Mutating a minibinder against a Flavobacteriaceae ECF-type sigma factor

The target, an RNA polymerase ECF-type sigma factor: MNRNINDISLQQELRNGNRDALRKVYVNYRADFLKYAFTYKLSEEDALDIYHDTIIAFNKSFTQNKINITKSSIKTYLFGIGKNKIYNHFKKNKKIHLVKDRKDEAYESIEIDDVTPTIEQIALSKALQKISESCRTLLKLFYFRNLDIEEIVNLTDYKDANTVSSHKSRCMKKLKALVKNE

The starting minibinder, 91 residues long: MSIIEKLKEAILEFEKKLNDDSVDPAEKLKSLAEIGKDDPFNFSDPLESQKKLVKKIRENDEQEKEFFREIEKDFLKKILQFLKEVFLGEN

Computed backbone of the complex, before any changes:
């Protein structure tokens, strides 16, 4: 009874379509899911995309199918969905014949290339090429993948949060100096 | 106007659109794209990731749309923070 009180309440909130409940699940399991997906050699990009599809299916299970998880955890259920989506990701990529399935070409109708500034004039790109690979990776995880310091510790070989924070600070100082000189 | 001044203006325009909840997610992404068009590695990566989020916003029922609008906004805020720290000297 008491062991699952918060889990029971969280499931009811999920069935009711509570977005804060879904956000709690999203944030709480993101790092663990990415770490799991990396064992399949998925890129951060693909792993996060699959995680978002997993969260969609998870949410629909509660809001549309009104499931009630009694013999496992919310995490186990979420990862069960995710394992299937990882499997399907690789199954699609291993098609035997060259199917010209351009993978939902209609979904690439977002017009992004409506401006013509040259990339050679952008100091950031040049500065990023000059900093270490470990800095580029760390800044990508923190700023472009929106992972917090503790999530980065979970995903990487950094010793602790202070180590990550100190390295990020040094990386940003170096990057700012390079950009300033451009 | 210098290249750096144009870049700073583009960053401020992106911030303006990001903070306006009436602006469509695709329009926010187009504003970001003006900052990092044809960037070799790191700007292209954020843009590709955000294109995938915009597709999920478009493809799903209203409840998932609202959730992913919030998630996409969180991602864009971190990218904006990065750009401001690097180019505008903000902390």
């Amino acid at each position: 009874m008491n062991r699952n009180i918060n889990d029971i309440s969280l499931q009811q909130e999920l069935r009711n379509g509570n977005r804060d409940a879904l956000r709690k699940v999203y944030v709480n399991y993101r790092a663990d899911f990415l770490k799991y997906a990396f064992t399949y050699k998925l890129s951060e990009e693909d792993a996060l995309d699959i995680y978002h599809d997993t969260i969609i299916a998870f949410n629909k299970s509660f809001t549309q199918n009104k499931i009630n998880i009694t013999k496992s955890s919310i995490k186990t259920y979420l990862f069960g969905i995710g394992k299937n989506k990882i499997y399907n990701h690789f199954k699609k990529n291993k098609k035997i014949h060259l199917v010209k399935d351009r993978k939902d070409e209609a979904y690439e109708s977002i017009e992004i290339d409506d401006v013509t500034p040259t990339i050679e004039q952008i100091a950031l790109s040049k500065a990023l090429q000059k900093i270490s690979e470990s800095c580029r990776t760390l800044l990508k995880l923190f700023y472009f993948r929106n992972l917090d310091i503790e999530e980065i510790v979970n995903l990487t070989d950094y010793k602790d949060a202070n180590t990550v924070s100190s390295h990020k600070s040094r990386c940003m100082k170096k990057l700012k100096a390079l950009v300033k000189n451009e | 106007m210098s290249i750096i001044e144009k870049l700073k203006e583009a960053i401020l325009e992106f911030e303006k659109k990001l903070n306006d909840d009436s602006v469509d997610p695709a329009e926010k992404l187009k504003s970001l794209a003006e900052i990092g068009k044809d960037d070799p590695f790191n700007f292209s990566d954020p843009l590709e990731s955000q294109k995938k989020l915009v597709k999920k916003i478009r493809e799903n029922d209203e409840q998932e749309k609202e959730f992913f609008r919030e998630i996409e906004k969180d991602f864009l805020k971190k990218i904006l923070q990065f750009l401001k720290e690097v180019f505008l000297g903000e902390n």

The site is mostly helical. Binder helix 4 runs from target L22, Y26 and I56 to a hydrophobic patch around target Y143, F144, M172 and V179, while helix 3 faces the acidic target residues D46, D49 and D53. All structures and binding outcomes here are computed, and none has been measured. Each round mutates the best design so far, called the parent.

In round 1, D39M improves predicted binding over the starting design. In a binder loop, D39 only grazes target S125, and M39 only grazes target L128. Removing a charge near a hydrophobic surface may help, but the effect could be indirect: binder I3 and I4 also take over from F82 and F87 against target L124. D39M is carried forward.

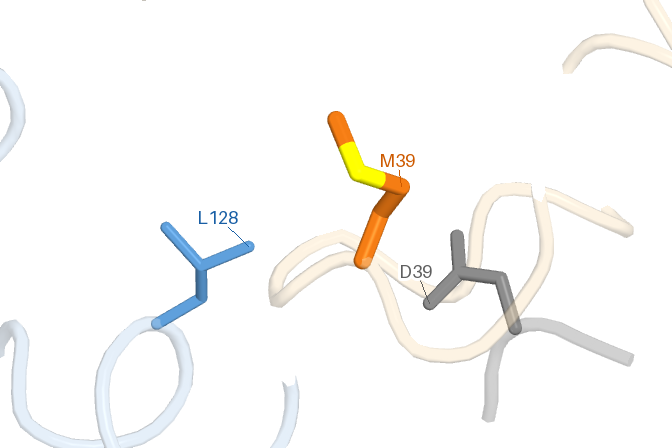
D39M near target L128, with the old binder laid onto the new pose, the old side chain gray, the new one orange and the target blue. Here and below, any dashes link polar atoms that lie close in one sampled model; only those that persist from model to model count as bonds in the text.

In round 2, F67V+F75D is predicted to perform on par with the parent, which stays. On helix 4, V67 keeps target L22 but trades target R23 and Y26 for R19. D75 replaces the ring's packing against target L48, F144, R145 and N146 with a hydrogen bond to N146. Neither ring appears essential.

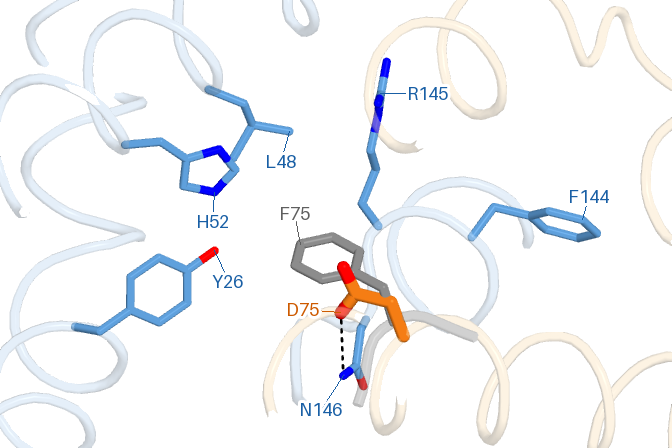
F75D among target L48, F144, R145 and N146.

In round 3, the modelled interface with E64L+I71A is likely worse than the parent's, and the pair is dropped. On helix 4, L64 still meets target I56 but loses glutamate's hydrogen bond to target N59 and its contact with target K60. A71 scarcely reaches target Y26, where isoleucine rests. Either loss could be responsible.

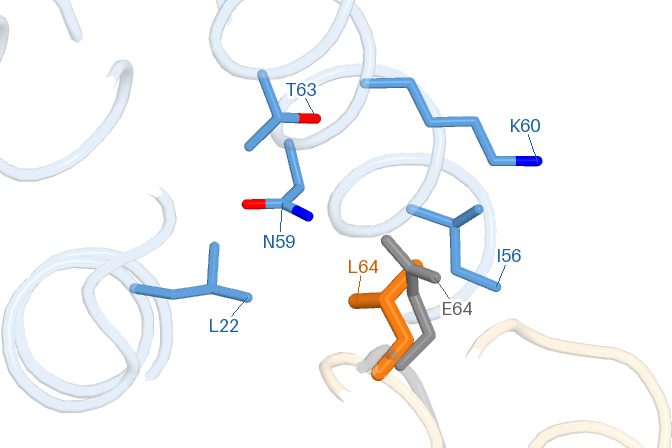
E64L beside target I56, N59 and K60.

In round 4, E66Y+F75E seems to do nothing for predicted binding. Y66 lies against target R19 as glutamate does, while E75 gives up the ring's packing and only brushes its target neighbors. Position 75 again appears to tolerate an acid, but the parent stays.

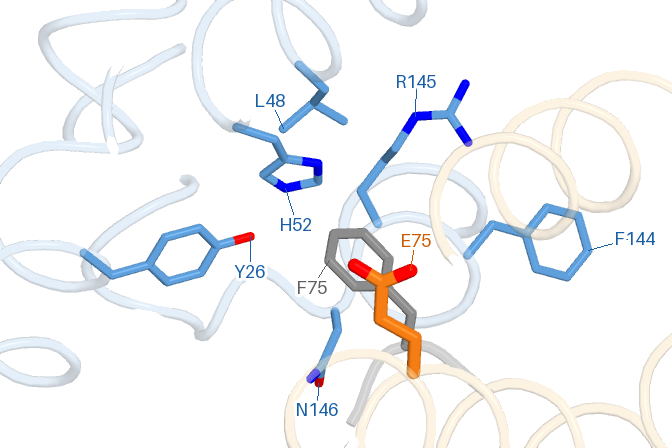
F75E among target Y26, L48, R145 and N146.

In round 5, predicted binding with I71Y+E85S worsens, so neither is kept. Y71 stays against target Y26 and adds a hydrogen bond, though binder F75 loses target L48. Farther along helix 4, S85 bonds to target K176 but gives up target Y143 and M172. Serine may be too short or tyrosine too bulky; the pair cannot tell us which.

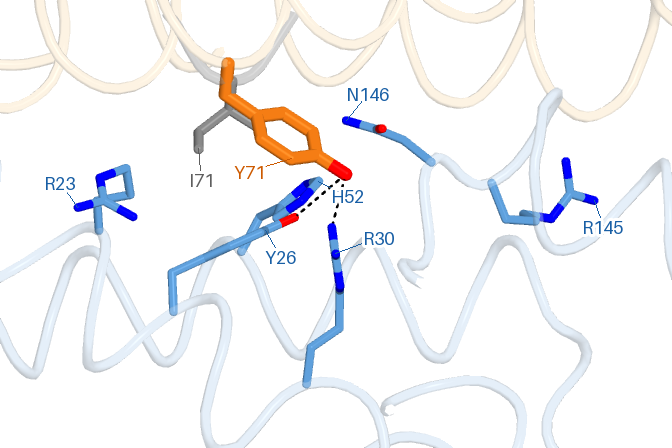
I71Y near target R23, Y26 and H52.

In round 6, Q63K+F67V confers no change in predicted binding and is set aside. Early in helix 4, K63 exchanges a hydrogen bond to the target G17 backbone for contact with target T63. V67 again settles against target R19 and L22, suggesting that a small hydrophobic residue suffices.

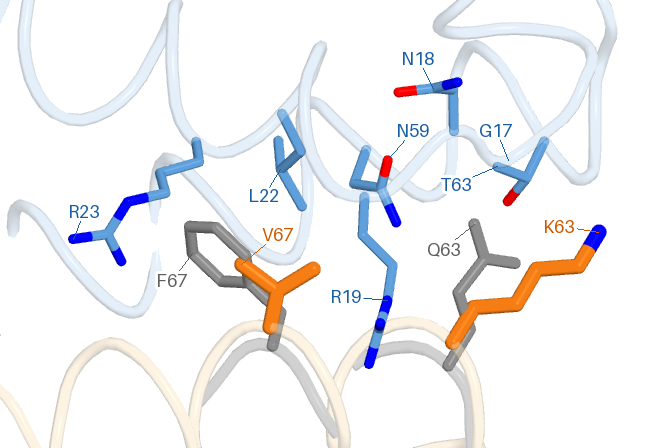
Q63K+F67V near target G17, R19, L22 and T63.

In round 7, N42L is expected to perform like the parent, which remains. Loop residue N42 has no steady partner, whereas leucine reaches target L128, K140 and F144. Binder I3 and I4 meanwhile leave target L124, so gains and losses may cancel.

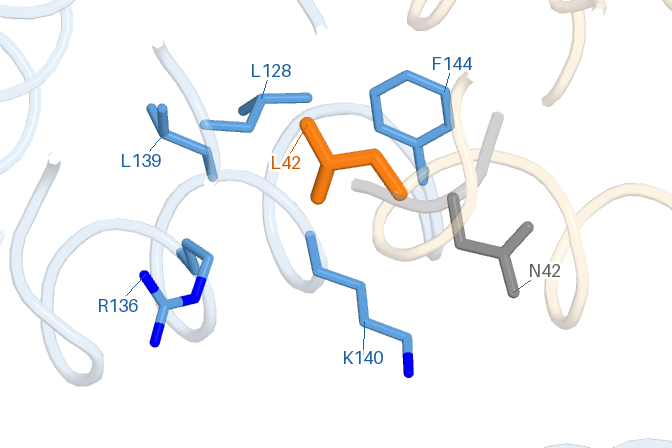
N42L with target L128, K140 and F144.

In round 8, the modelled interface with F87N is likely worse than the parent's. At the end of helix 4, phenylalanine rests on target V179, while asparagine only skims target K176. A small polar amide is probably a poor cover for this nonpolar surface, and F87 is retained.

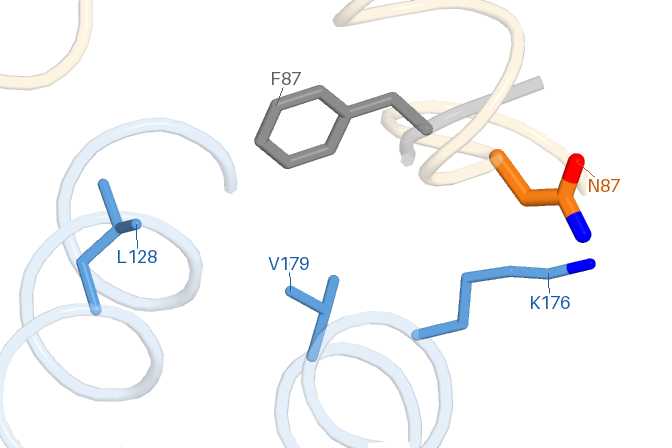
F87N near target L128, K176 and V179.

In round 9, I3L+F67L appears neutral in the prediction and is not adopted. On helix 1, L3 meets the same target residues as isoleucine: E120, Q121 and L124. L67 keeps target L22 and R23 but loses Y26, further evidence that this aromatic contact is dispensable.

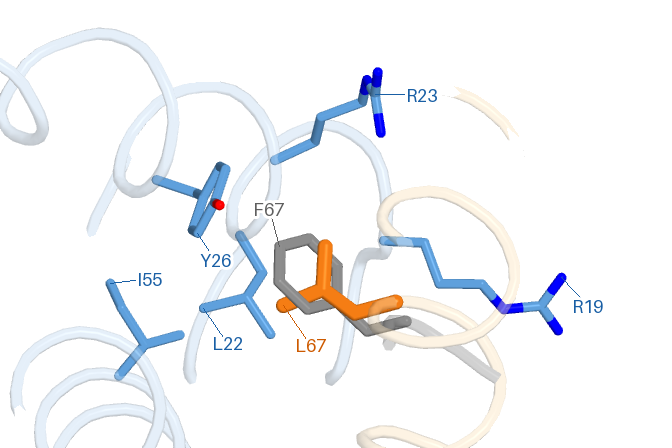
F67L beside target L22, R23 and Y26.

In round 10, predicted binding with K37L holds. On helix 2, lysine lightly touches target D113 and V115, whereas leucine lies against target F144 in a changed pose. Binder F82 and F87 replace I3 and I4 at target L124, apparently an even exchange, and the parent stays.

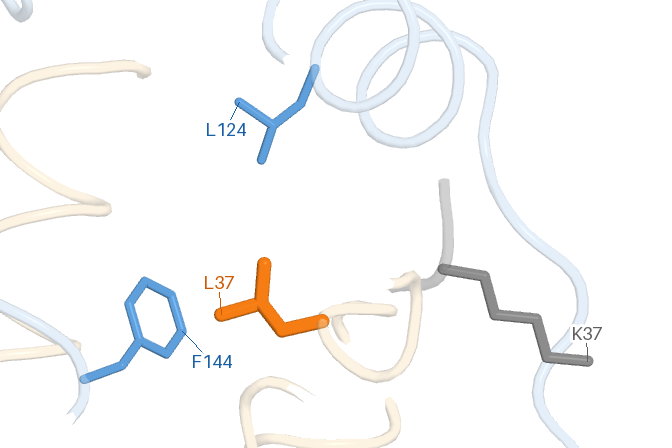
K37L with target L124 and F144, the old binder laid onto the new pose.

In round 11, E66D confers no change in computed binding. Both acids lie against target R19, so the extra length of glutamate seems unnecessary. The parent keeps E66.

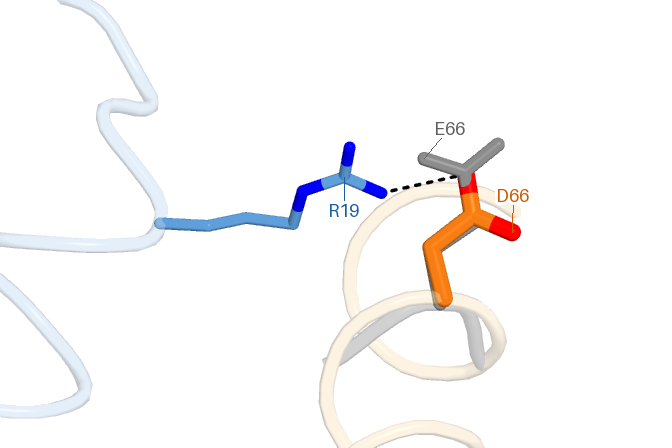
E66D beside target R19.

In round 12, D45L+E85Q is predicted to match the parent and is not kept. On helix 3, L45 removes a charge close to the acidic target E45 and meets target F144, but forfeits a salt bridge to target R145. These effects may offset each other. Q85 preserves the hydrogen bond to target Y143 and the contact with target M172, neither of which requires a charge.

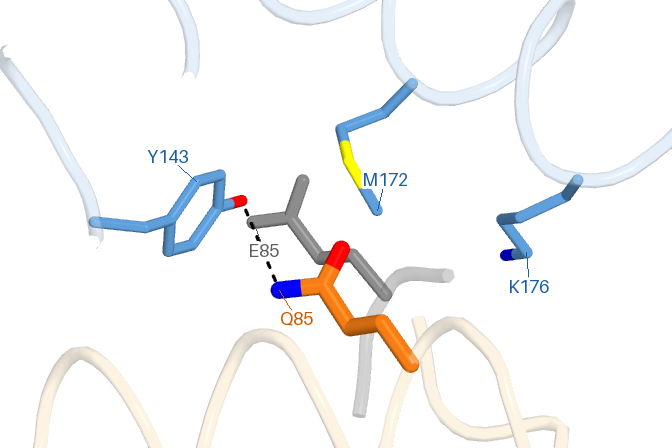
E85Q with target Y143, M172 and K176.

In round 13, the modelled interface with F43L is likely equal to the parent's. Both side chains reach from helix 3 to target F144, suggesting that hydrophobic contact is enough without a ring. F43 stays.

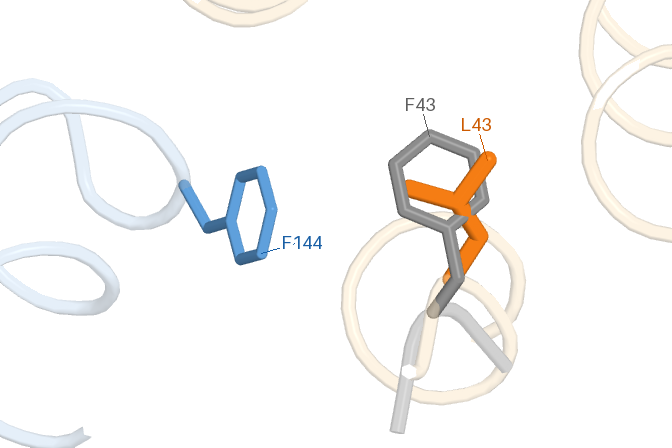
F43L beside target F144.

In round 14, M39W seems to leave predicted binding unchanged. Where methionine grazes target L128, tryptophan covers target L124, L128 and F144. Binder I3 and I4 lose target L124, however, so the large ring may merely substitute for existing packing. M39 stays.

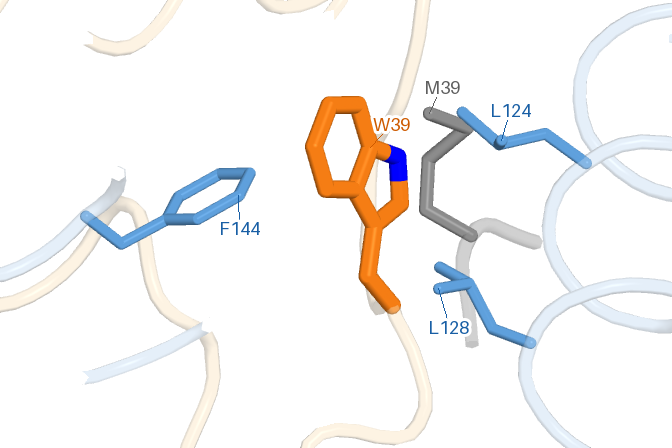
M39W among target L124, L128 and F144.

In round 15, predicted binding with D45E holds, and the parent remains. The longer acid keeps the salt bridge to target R145 and adds one to target K140. It also sits near the acidic target E44, and that continuing repulsion may limit any benefit.

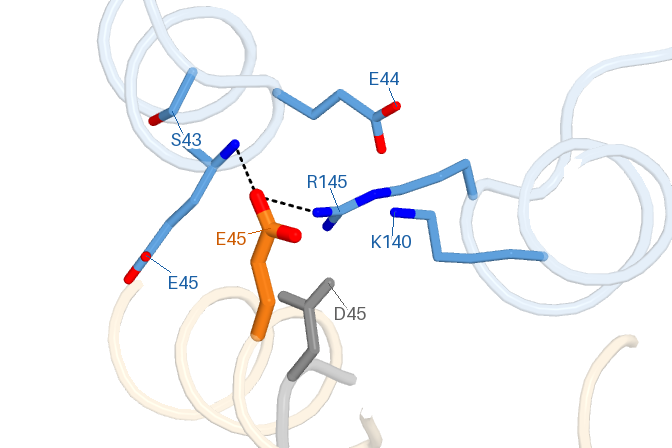
Binder D45E among target E44, E45, K140 and R145.

In round 16, I71Q confers no change in predicted binding and is set aside. Glutamine lies against target Y26 as isoleucine does. Given the variants containing alanine and tyrosine, size may matter more here than polarity, although both of those carry a second mutation.

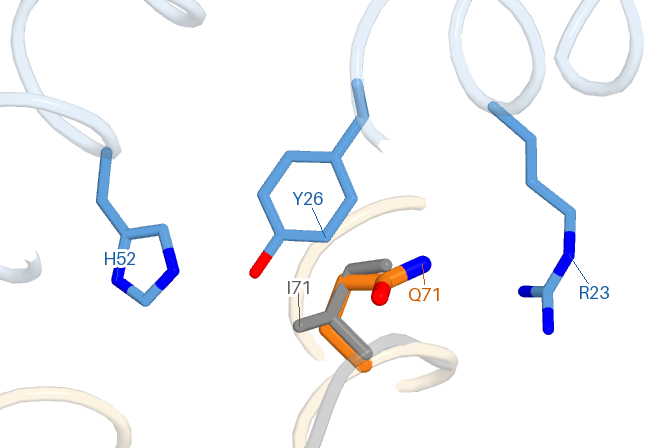
I71Q near target R23, Y26 and H52.

In round 17, D38N+F75D is predicted to perform better than the parent, and both mutations are carried forward. On helix 2, D38 hardly reaches target Q121, whereas neutral N38 packs against target Q121 and L124. Nearby, binder E34 gains a hydrogen bond to target Q121, and binder K37 one to the target D114 backbone. D75 again trades ring packing for a hydrogen bond to target N146. Since F75D also appears in a neutral pair, removing the charge at 38 plausibly helps helix 2 settle, but no variant isolates either mutation.

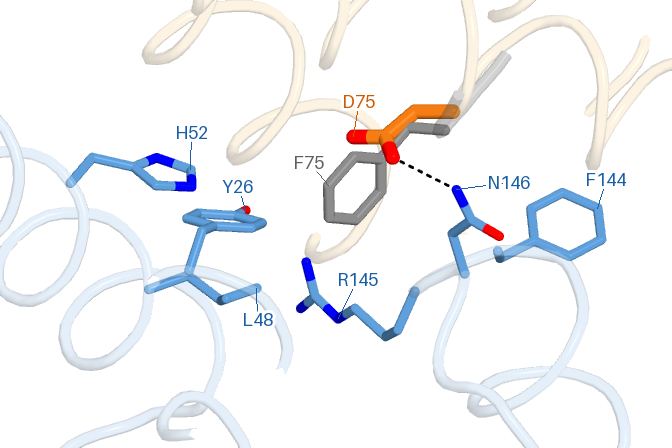
F75D with target L48, F144, R145 and N146.

In round 18, the modelled interface with L29I is likely equal to that of the new parent, which stays. On helix 2, leucine has no consistent partner, while isoleucine touches I110 in a target loop. The contacts do not explain why this brings no gain.

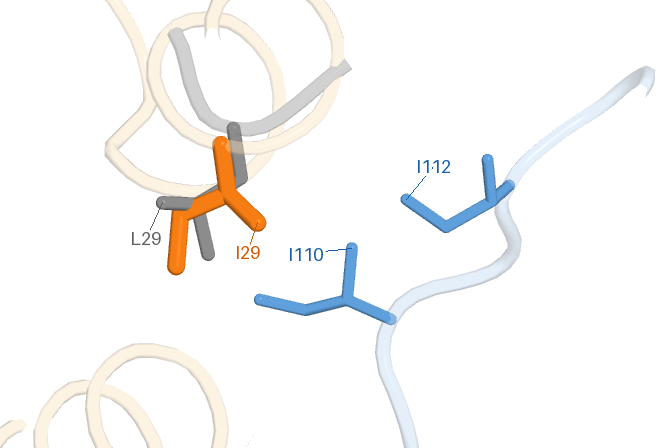
L29I near target I110 and I112.

The best design carries D38N+D39M+F75D. Its interface is confidently modelled, and it is predicted to bind far better than the start.

Its sequence: MSIIEKLKEAILEFEKKLNDDSVDPAEKLKSLAEIGKNMPFNFSDPLESQKKLVKKIRENDEQEKEFFREIEKDDLKKILQFLKEVFLGEN

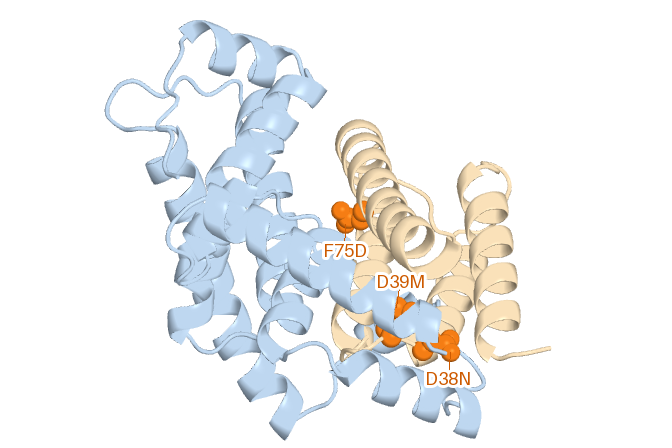
The final complex, with the target pale blue, the binder pale orange and the side chains of D38N+D39M+F75D as orange spheres.

Against this target, the predictions favor a long helix with a hydrophobic end: binder F82, V86 and F87 cover the patch around target F144, M172 and V179. Of these, only F87 is tested directly, and a small polar replacement is best avoided. The better designs also keep glutamate at 64 for target N59 and K60, a medium-sized residue at 71 for target Y26, and a long polar one at 85 for target M172 and its neighbors. These three preferences rest largely on paired mutations, with E64L+I71A and I71Y+E85S the combinations to avoid. Binder K52 and K56 pair with the target's acidic stretch, though neither is varied.

Near target Q121, L124 and L128, the predictions favor an uncharged residue over aspartate at binder position 39, and asparagine at 38 when accompanied by aspartate at 75. Positions 43 and 67 accept smaller hydrophobic side chains, and 45 and 66 are permissive. Further hydrophobic packing from position 37, 39 or 42 brings no predicted gain, possibly because it comes at the expense of helix 1's contacts with target L124.